Interviewer: What chemical problem does this site pose?

Designer: The target, a DUF4440 domain-containing protein from Rhodobacterales, presents greasy and aromatic side chains mixed with arginines and exposed strand backbone. A binder has to cover the nonpolar patches while satisfying the polar groups between them. All the structures and binding effects we discuss are computed, not measured.

Interviewer: The target sequence is: MIDRPEEMPAAFRAAWMERDASMLASLFAEDADFVNVVGLWWRRRGQIEASHAYGFDRIFANSTLRVGRTRVRRLGDDVAVVHVRFTLEGQRGPDAAELGIRRTVMTFVMSRRDRGWLCVAAQNTDIHERAETMAARSEGLTPTDYREN

The starting minibinder is: MLEVEIRLKGKPPVVLELEDAQVTNLPDQVIVTGTDPKKEAQTAVQIYLKDGPVVLYQQFDDEDPPKVEVFGRKEIEEVIIRRDGKVIRTLKNK

Predicted starting complex, target first:
């Protein structure tokens, strides 16, 4: 359990770099919510752990995660909202080919507990370079930049 | 109701009927997310473009590990996505 809410990005990265899904999940409350970049919604620490174990085994085995710009907003003494930019490199495709650089913004809602802080809700959002929005088309959502052409 | 049909070479197709579903088109993949009401599972179908597999991911509400099934490029004839019976996307392998 971390001592300060602003430590969450570094702690998350540390667990990621160790490929330790149990360590990563320990940063979260037992009933925490985690919404990933495609909207999958894990509703328990156990699901957060199991899904990251899958990810560390298949997708992120050789990846690196870098902590970028971070902002902490305190809501009194017992709640903090942490935003962080992550840069992920070395993600593997399903054919073991290395993919490019992936950037996200992650939000962590942190709650004070007797022995430190736990994350109670997290949401990860892909940064789509050169996209202004997601356009809803008959074929589905497509990253779109109305400012080009 | 969104339907994903994964047509396989020499095998029956895998058909998924998903509620609250979204199709997301990215440069390297097409992702379908939704809820499988028969199994009560959050479902993602990741269709990797350019010689990639199809990955079927299901997270059941009362379980911690997801169920993951991977269909290799050589197994797949095509993936058809329908919304309310109408084909909105066809993804063919070569």
């Amino acid at each position: 359990m971390i001592d300060r809410p602003e430590e969450m990005p570094a702690a998350f990265r540390a667990a990621w770099m160790e490929r330790d899904a149990s360590m990563l999940a320990s940063l979260f409350a037992e009933d925490a919510d985690f919404v990933n970049v495609v909207g999958l919604w894990w509703r328990r620490r156990g699901q957060i752990e199991a899904s990251h174990a899958y990810g560390f085994d298949r997708i992120f085995a050789n990846s690196t995660l870098r902590v970028g710009r971070t902002r902490v907003r305190r809501l009194g003494d017992d709640v903090a909202v942490v935003h962080v930019r992550f840069t992920l490199e070395g993600q593997r495709g399903p054919d073991a080919a290395e993919l490019g650089i992936r950037r996200t913004v992650m939000t962590f809602v942190m709650s004070r507990r007797d022995r430190g802080w736990l994350c109670v809700a997290a949401q990860n959002t892909d940064i789509h370079e050169r996209a202004e929005t997601m356009a809803a088309r008959s074929e589905g959502l497509t990253p779109t930049d109305y400012r080009e052409n | 109701m969104l339907e994903v049909e994964i047509r396989l070479k020499g095998k029956p197709p895998v058909v998924l009927e998903l509620e609250d579903a979204q199709v997301t088109n990215l440069p390297d993949q097409v992702i379908v997310t939704g809820t499988d009401p028969k199994k009560e599972a959050q479902t993602a179908v990741q269709i990797y473009l350019k010689d990639g597999p199809v990955v079927l991911y299901q997270q059941f509400d009362d379980e911690d590990p997801p169920k993951v099934e991977v269909f290799g490029r050589k197994e797949i004839e095509e993936v058809i996505i329908r919304r309310d019976g109408k084909v909105i996307r066809t993804l063919k392998n070569k």

That is our first reference, and each variant is built on the best design so far. True or false: Q22D is predicted to favor binding.

Designer: False; it strongly disfavors it, and no reliable bound structure emerges. Binder Gln22, on strand 3, rests against target Leu141. Aspartate is shorter and charged, probably a poor neighbor for leucine.

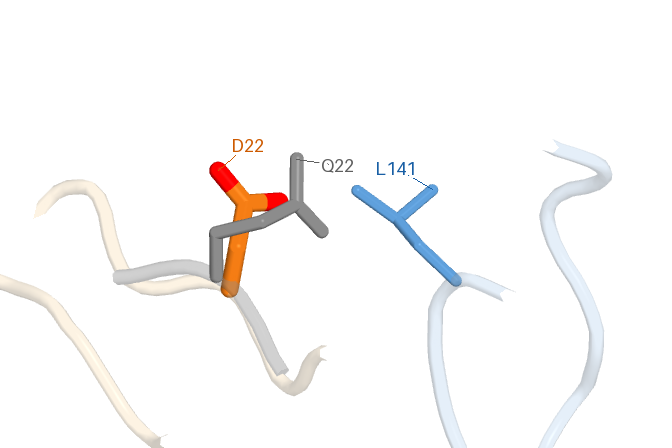
Q22D beside target Leu141, with the old side chain gray, the new one orange and target residues blue. These views use one predicted model apiece and draw its polar contacts as dashes; a bond that most other predictions lack is treated as absent in the text.

Interviewer: Is I31F predicted to be harmful or helpful?

Designer: Harmful, apparently. On binder strand 4, Ile31 only grazes target Val38, whereas phenylalanine packs against it. But binder Glu63 loses its backbone hydrogen bond to target Gln47, so the larger ring may shift the fit elsewhere.

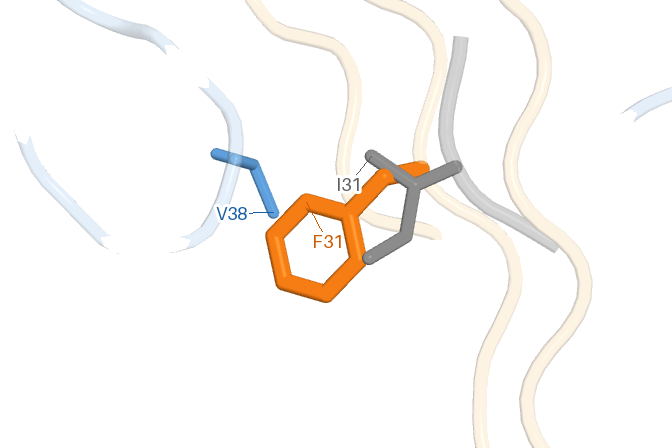
I31F with target Val38.

Interviewer: Is the T24N variant expected to bind less well than the reference?

Designer: No, about as well. Binder Thr24, on strand 3, brushes target Met134 and Leu141; asparagine brushes only Leu141. Binder Leu26 also slips off target Pro143, at little apparent cost. The reference stays.

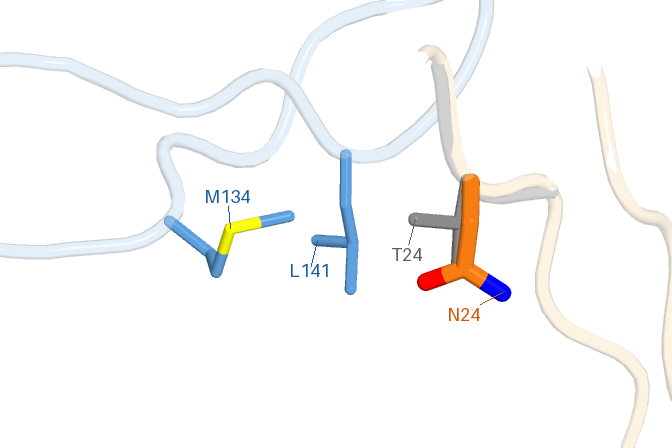
T24N with target Met134 and Leu141.

Interviewer: Classify the predicted effect of Q22M/A44V/Y57M/Q59D: enhancing, neutral or detrimental?

Designer: Very detrimental, with no dependable pose. In the reference, binder Gln22, Ala44 and Gln59 lie against target Leu141, Leu40 and Gln47, respectively. Binder Tyr57, on strand 6, packs against target Leu40 and hydrogen-bonds to Trp42 and Ser51. Methionine lacks its ring and hydroxyl, a plausible cost, but the edits can't be separated.

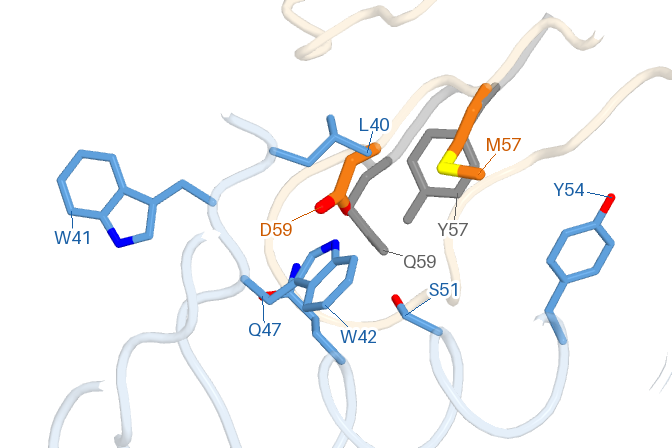
Y57M and Q59D with target Leu40, Trp41, Trp42, Gln47, Ser51 and Tyr54.

Interviewer: Is T43V bad news for predicted binding?

Designer: No, good news: it rises, and this becomes the reference. Binder Thr43, on strand 5, has no consistent target contact, and valine just skims target Leu40. That hardly explains the gain. Replacing a hydroxyl with a methyl might steady the binder's own sheet.

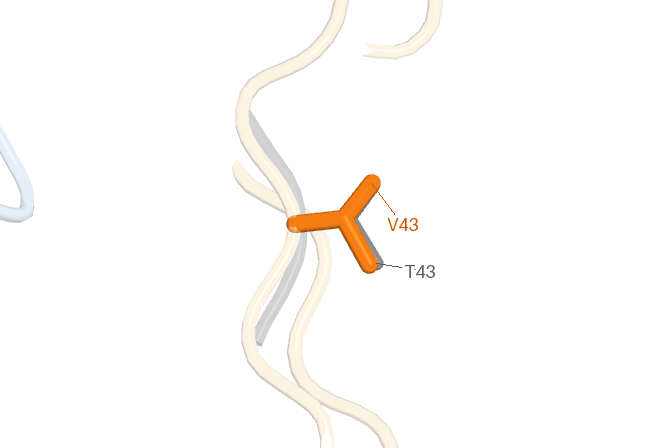
T43V, with no target residue near enough to be drawn.

Interviewer: For modelled binding, is D64T an upgrade or a downgrade?

Designer: A steep downgrade, leaving no convincing complex. In the reference, binder loop residue Asp64 forms a salt bridge with target Arg44 and nestles against Gly46 and Gln47. Threonine cannot supply the negative charge, which probably matters here.

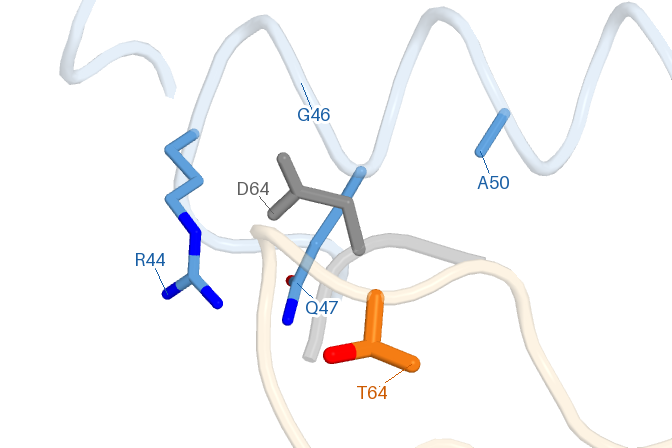
D64T, laid onto the earlier design's pose, with target Arg44, Gly46, Gln47 and Ala50.

Interviewer: True or false: Q42E/Y48N/Y57V/P65D would favor binding in the predictions.

Designer: False; it is far worse. Binder Glu42 stays against target Trp41 and gains a salt bridge to Arg43, but loses glutamine's hydrogen bond to the Trp41 backbone. Binder Asn48 scarcely reaches target Pro94, where tyrosine packed. Binder Val57 keeps target Leu40 but loses the hydrogen bonds to Trp42 and Ser51. Binder position 65 still grazes target Ala50, and binder Ile88 picks up target Glu139. The gains seem not to repay the losses.

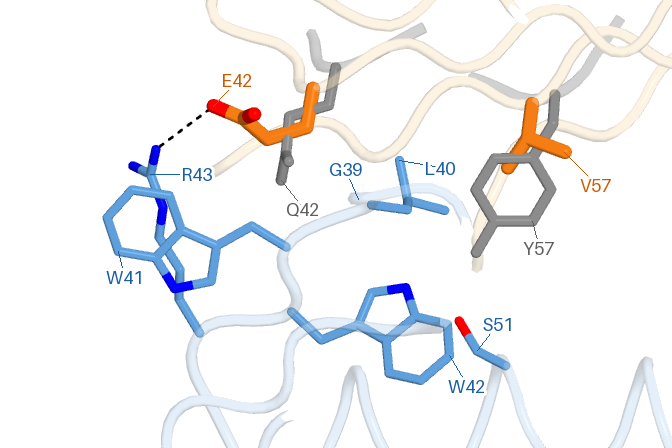
Q42E and Y57V with target Gly39, Leu40, Trp41, Trp42, Arg43 and Ser51.

Interviewer: Do the predictions make Q22L/V23L/D61E/V68M harmful or helpful?

Designer: Very harmful, apparently; the pose becomes uncertain. In the reference, binder Gln22 and Val23 lie along target Leu141 and Gly140, with Val23 pairing backbone to backbone with Leu141. Binder loop residue Asp61 engages target Arg43 and Arg44, and binder Val68 meets target Tyr54. These edits preserve charge, so shape or lost hydrogen bonding may be responsible, but no single culprit is isolated.

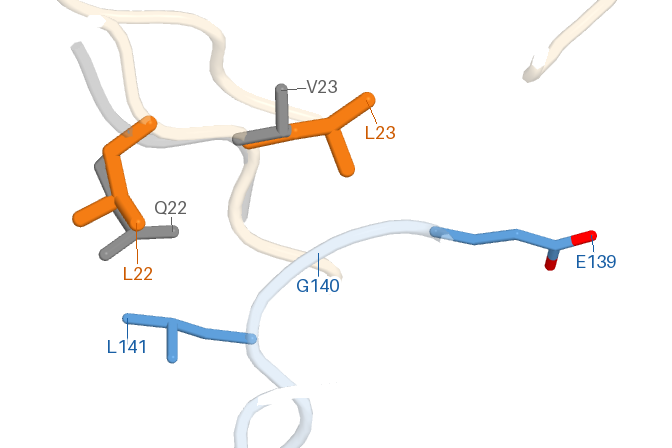
V23L and Q22L with target Glu139, Gly140 and Leu141.

Interviewer: Is the Q42S variant predicted to bind less well than the reference?

Designer: Yes, much less well, with no trustworthy pose. Binder Gln42, on strand 5, lies against target Trp41 and hydrogen-bonds to its backbone. Serine is polar too, but probably too short for either job.

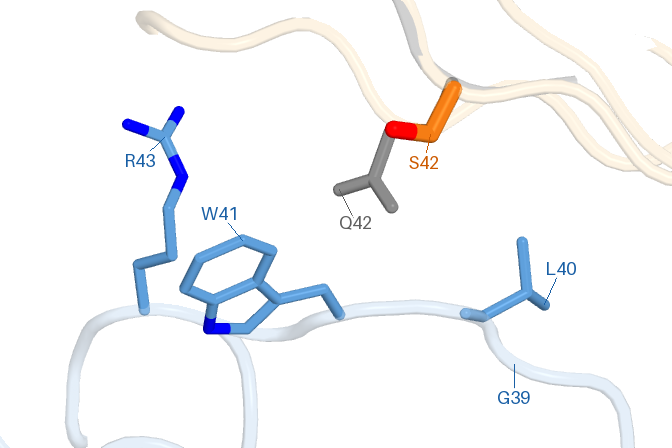
Q42S with target Gly39, Leu40, Trp41 and Arg43.

Interviewer: How would you classify D64P for computed affinity?

Designer: Strongly detrimental. Binder Asp64's salt bridge to target Arg44 and its packing on Gly46 and Gln47 vanish, and proline makes no lasting contact. Together with threonine, this suggests the carboxylate matters, though proline may also distort the loop.

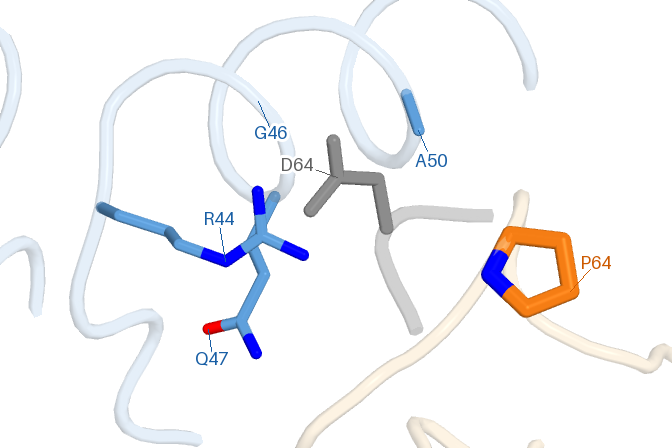
D64P with target Arg44, Gly46, Gln47 and Ala50.

Interviewer: Is P65K bad news for modelled binding?

Designer: Yes, it suffers badly. Either residue at this binder loop position only grazes target Ala50. Elsewhere, binder Tyr57 loses target Leu40, Trp42 and Ser51, while binder Thr24 gains target Leu141 and binder Val54 gains target Pro94 and Asp95. In this background, removing proline may let the binder settle differently.

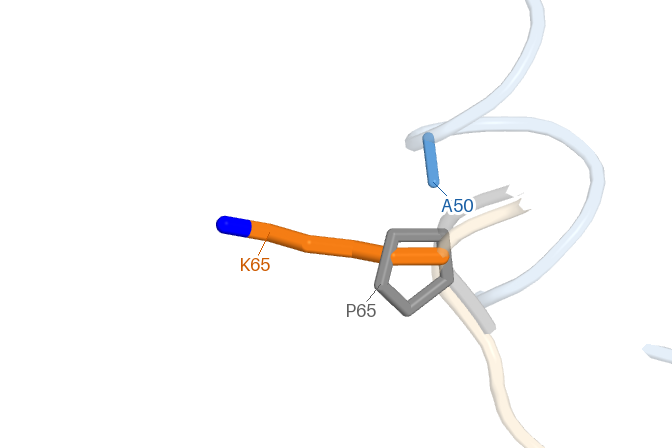
P65K with target Ala50.

Interviewer: Is Y48W a predicted upgrade or downgrade?

Designer: An upgrade, and it joins T43V in the reference. At this position on binder strand 5, both tyrosine and tryptophan pack against target Pro94. Proline rings sit well on aromatic faces, and the broader indole probably offers a better one.

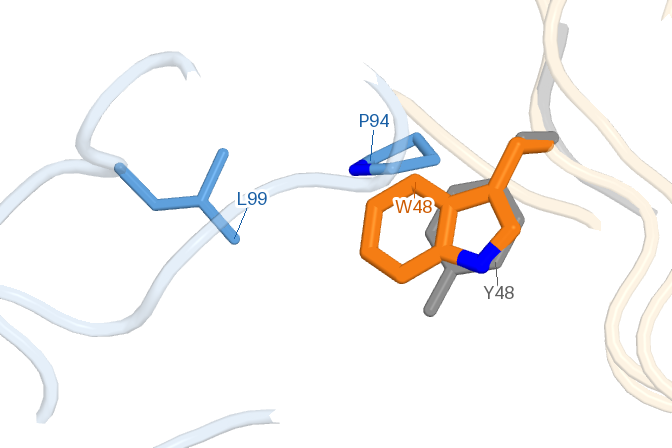
Y48W with target Pro94 and Leu99.

Interviewer: True or false: on this new reference, D64T is expected to favor binding.

Designer: False; it is again far worse, without a credible pose. Binder Asp64 still pairs with target Arg44 and touches Gly46 and Gln47 in the reference. Trp48 evidently cannot make up for replacing it.

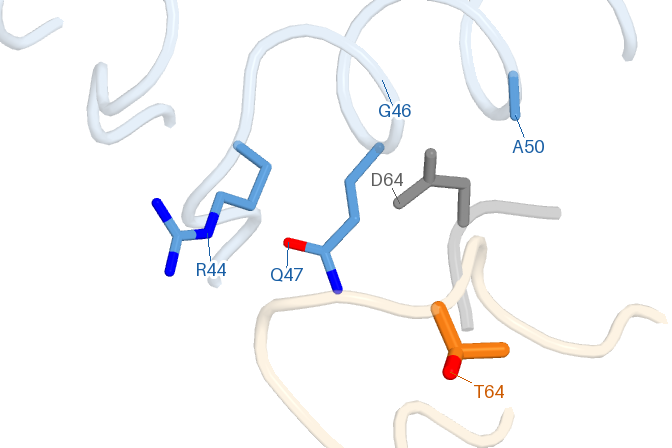
D64T with target Arg44, Gly46, Gln47 and Ala50.

Interviewer: Harmful or helpful, as computed: Y57Q/F60D/D61N/R89K?

Designer: Severely harmful, apparently, with no well-defined complex. In the reference, binder Tyr57 packs against target Leu40 and Tyr54 and hydrogen-bonds to Trp42 and Ser51. Binder Phe60 skims target Gln47, binder Asp61 makes a backbone hydrogen bond to target Arg44, and binder Arg89 leans on target Glu139. Glutamine can hydrogen-bond but lacks tyrosine's ring. That is a likely cost, though the other edits could contribute.

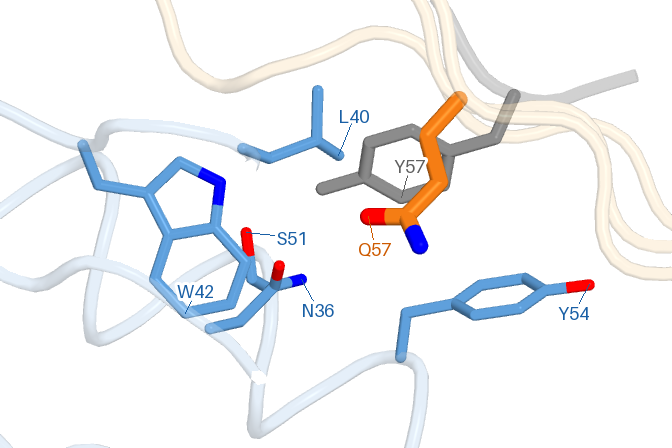
Y57Q with target Asn36, Leu40, Trp42, Ser51 and Tyr54.

Interviewer: Is the L26F/A44V/P65K/I76A variant expected to bind less well than the reference?

Designer: No, it binds better in the prediction and becomes the reference. On binder strand 3, Phe26 reaches target His128 as well as Pro143, which leucine already touched. Binder Val44 packs against target Leu40, as alanine did. Binder Lys65 still grazes target Ala50, and position 76 remains out of steady contact. Binder Thr24 and Gln42 gain packing on target Leu141 and Leu40, respectively. Fuller nonpolar coverage may help, but no edit can claim the credit. P65K was damaging alone, so its effect may depend on context.

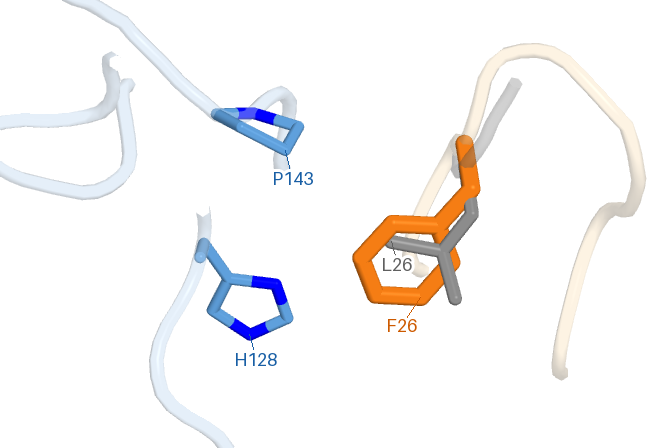
L26F with target His128 and Pro143.

Interviewer: Classify V23A for predicted affinity: enhancing, neutral or detrimental?

Designer: Roughly neutral, so the reference stays. Alanine loses binder Val23's packing on target Gly140 but keeps the backbone hydrogen bond to Leu141, while binder Ile88 gains target Glu139. Strand pairing seems to matter more here than valine's bulk.

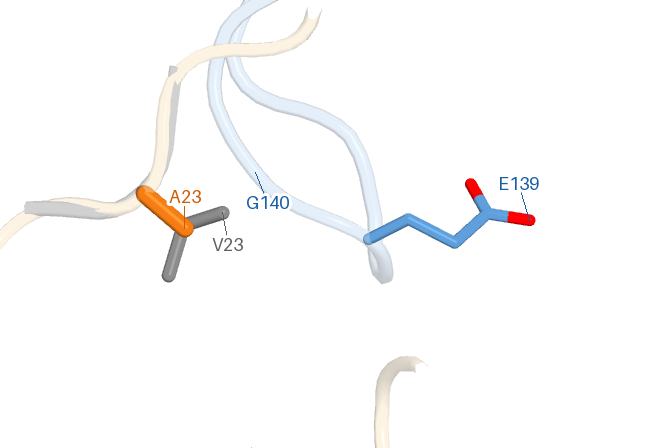
V23A with target Glu139 and Gly140.

Interviewer: Is F26L/Q42E/W48N/Y57V bad news for expected binding?

Designer: Yes, it falls sharply. Binder Leu26 retains target His128 and Pro143, so those contacts don't require phenylalanine. Binder Glu42 keeps target Trp41 and bridges to Arg43, but gives up Leu40 and the backbone hydrogen bond. Binder Asn48 still meets target Pro94, with a smaller surface. Binder Val57 loses target Tyr54 and Ser51 and hardly touches Leu40. The blame can't be apportioned.

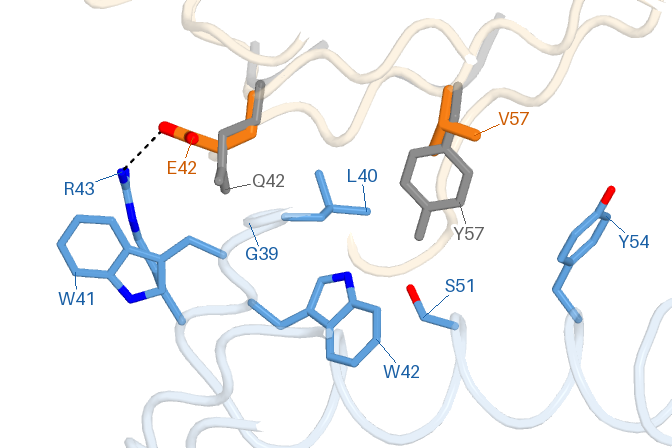
Q42E and Y57V with target Gly39, Leu40, Trp41, Trp42, Arg43, Ser51 and Tyr54.

Interviewer: Which design comes out best overall?

Designer: The one carrying L26F/T43V/A44V/Y48W/P65K/I76A. It is predicted to bind far better than the start, with a confidently modelled interface.

Its sequence is: MLEVEIRLKGKPPVVLELEDAQVTNFPDQVIVTGTDPKKEAQVVVQIWLKDGPVVLYQQFDDEDKPKVEVFGRKEAEEVIIRRDGKVIRTLKNK

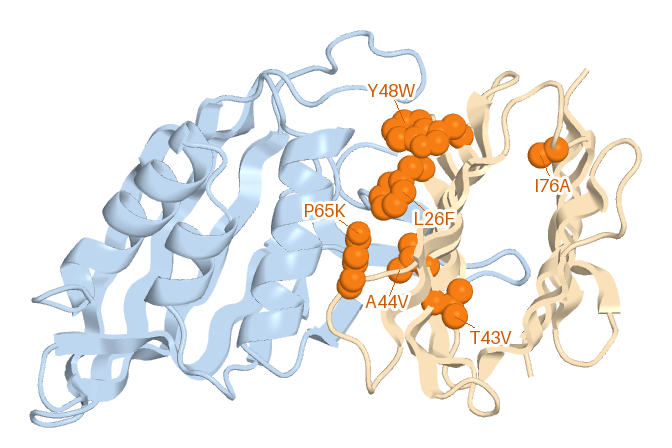
The whole final complex, with the target pale blue, the binder pale orange and side chains that differ from the start as orange spheres.

Interviewer: So what does this target want from a binder?

Designer: The predictions favor a strand that pairs with target Leu141 through binder positions 23 and 25, with glutamine at 22 and a hydrophobic side chain at 26. They favor binder Gln42 reaching the target's Trp41 backbone, valine at 43, a broad aromatic at 48 over target Pro94, and Asp64 opposite target Arg44. Binder Tyr57 appears to suit target Leu40, Tyr54 and Ser51 by combining a ring with a hydroxyl, although it was only replaced alongside other edits.

They disfavor aspartate at 22, phenylalanine at 31, serine at 42, removing the carboxylate at 64 and swapping Pro65 for lysine on its own. Positions 23 and 24 tolerate modest changes, but trading aromatic packing and established hydrogen bonds for a new salt bridge is best avoided.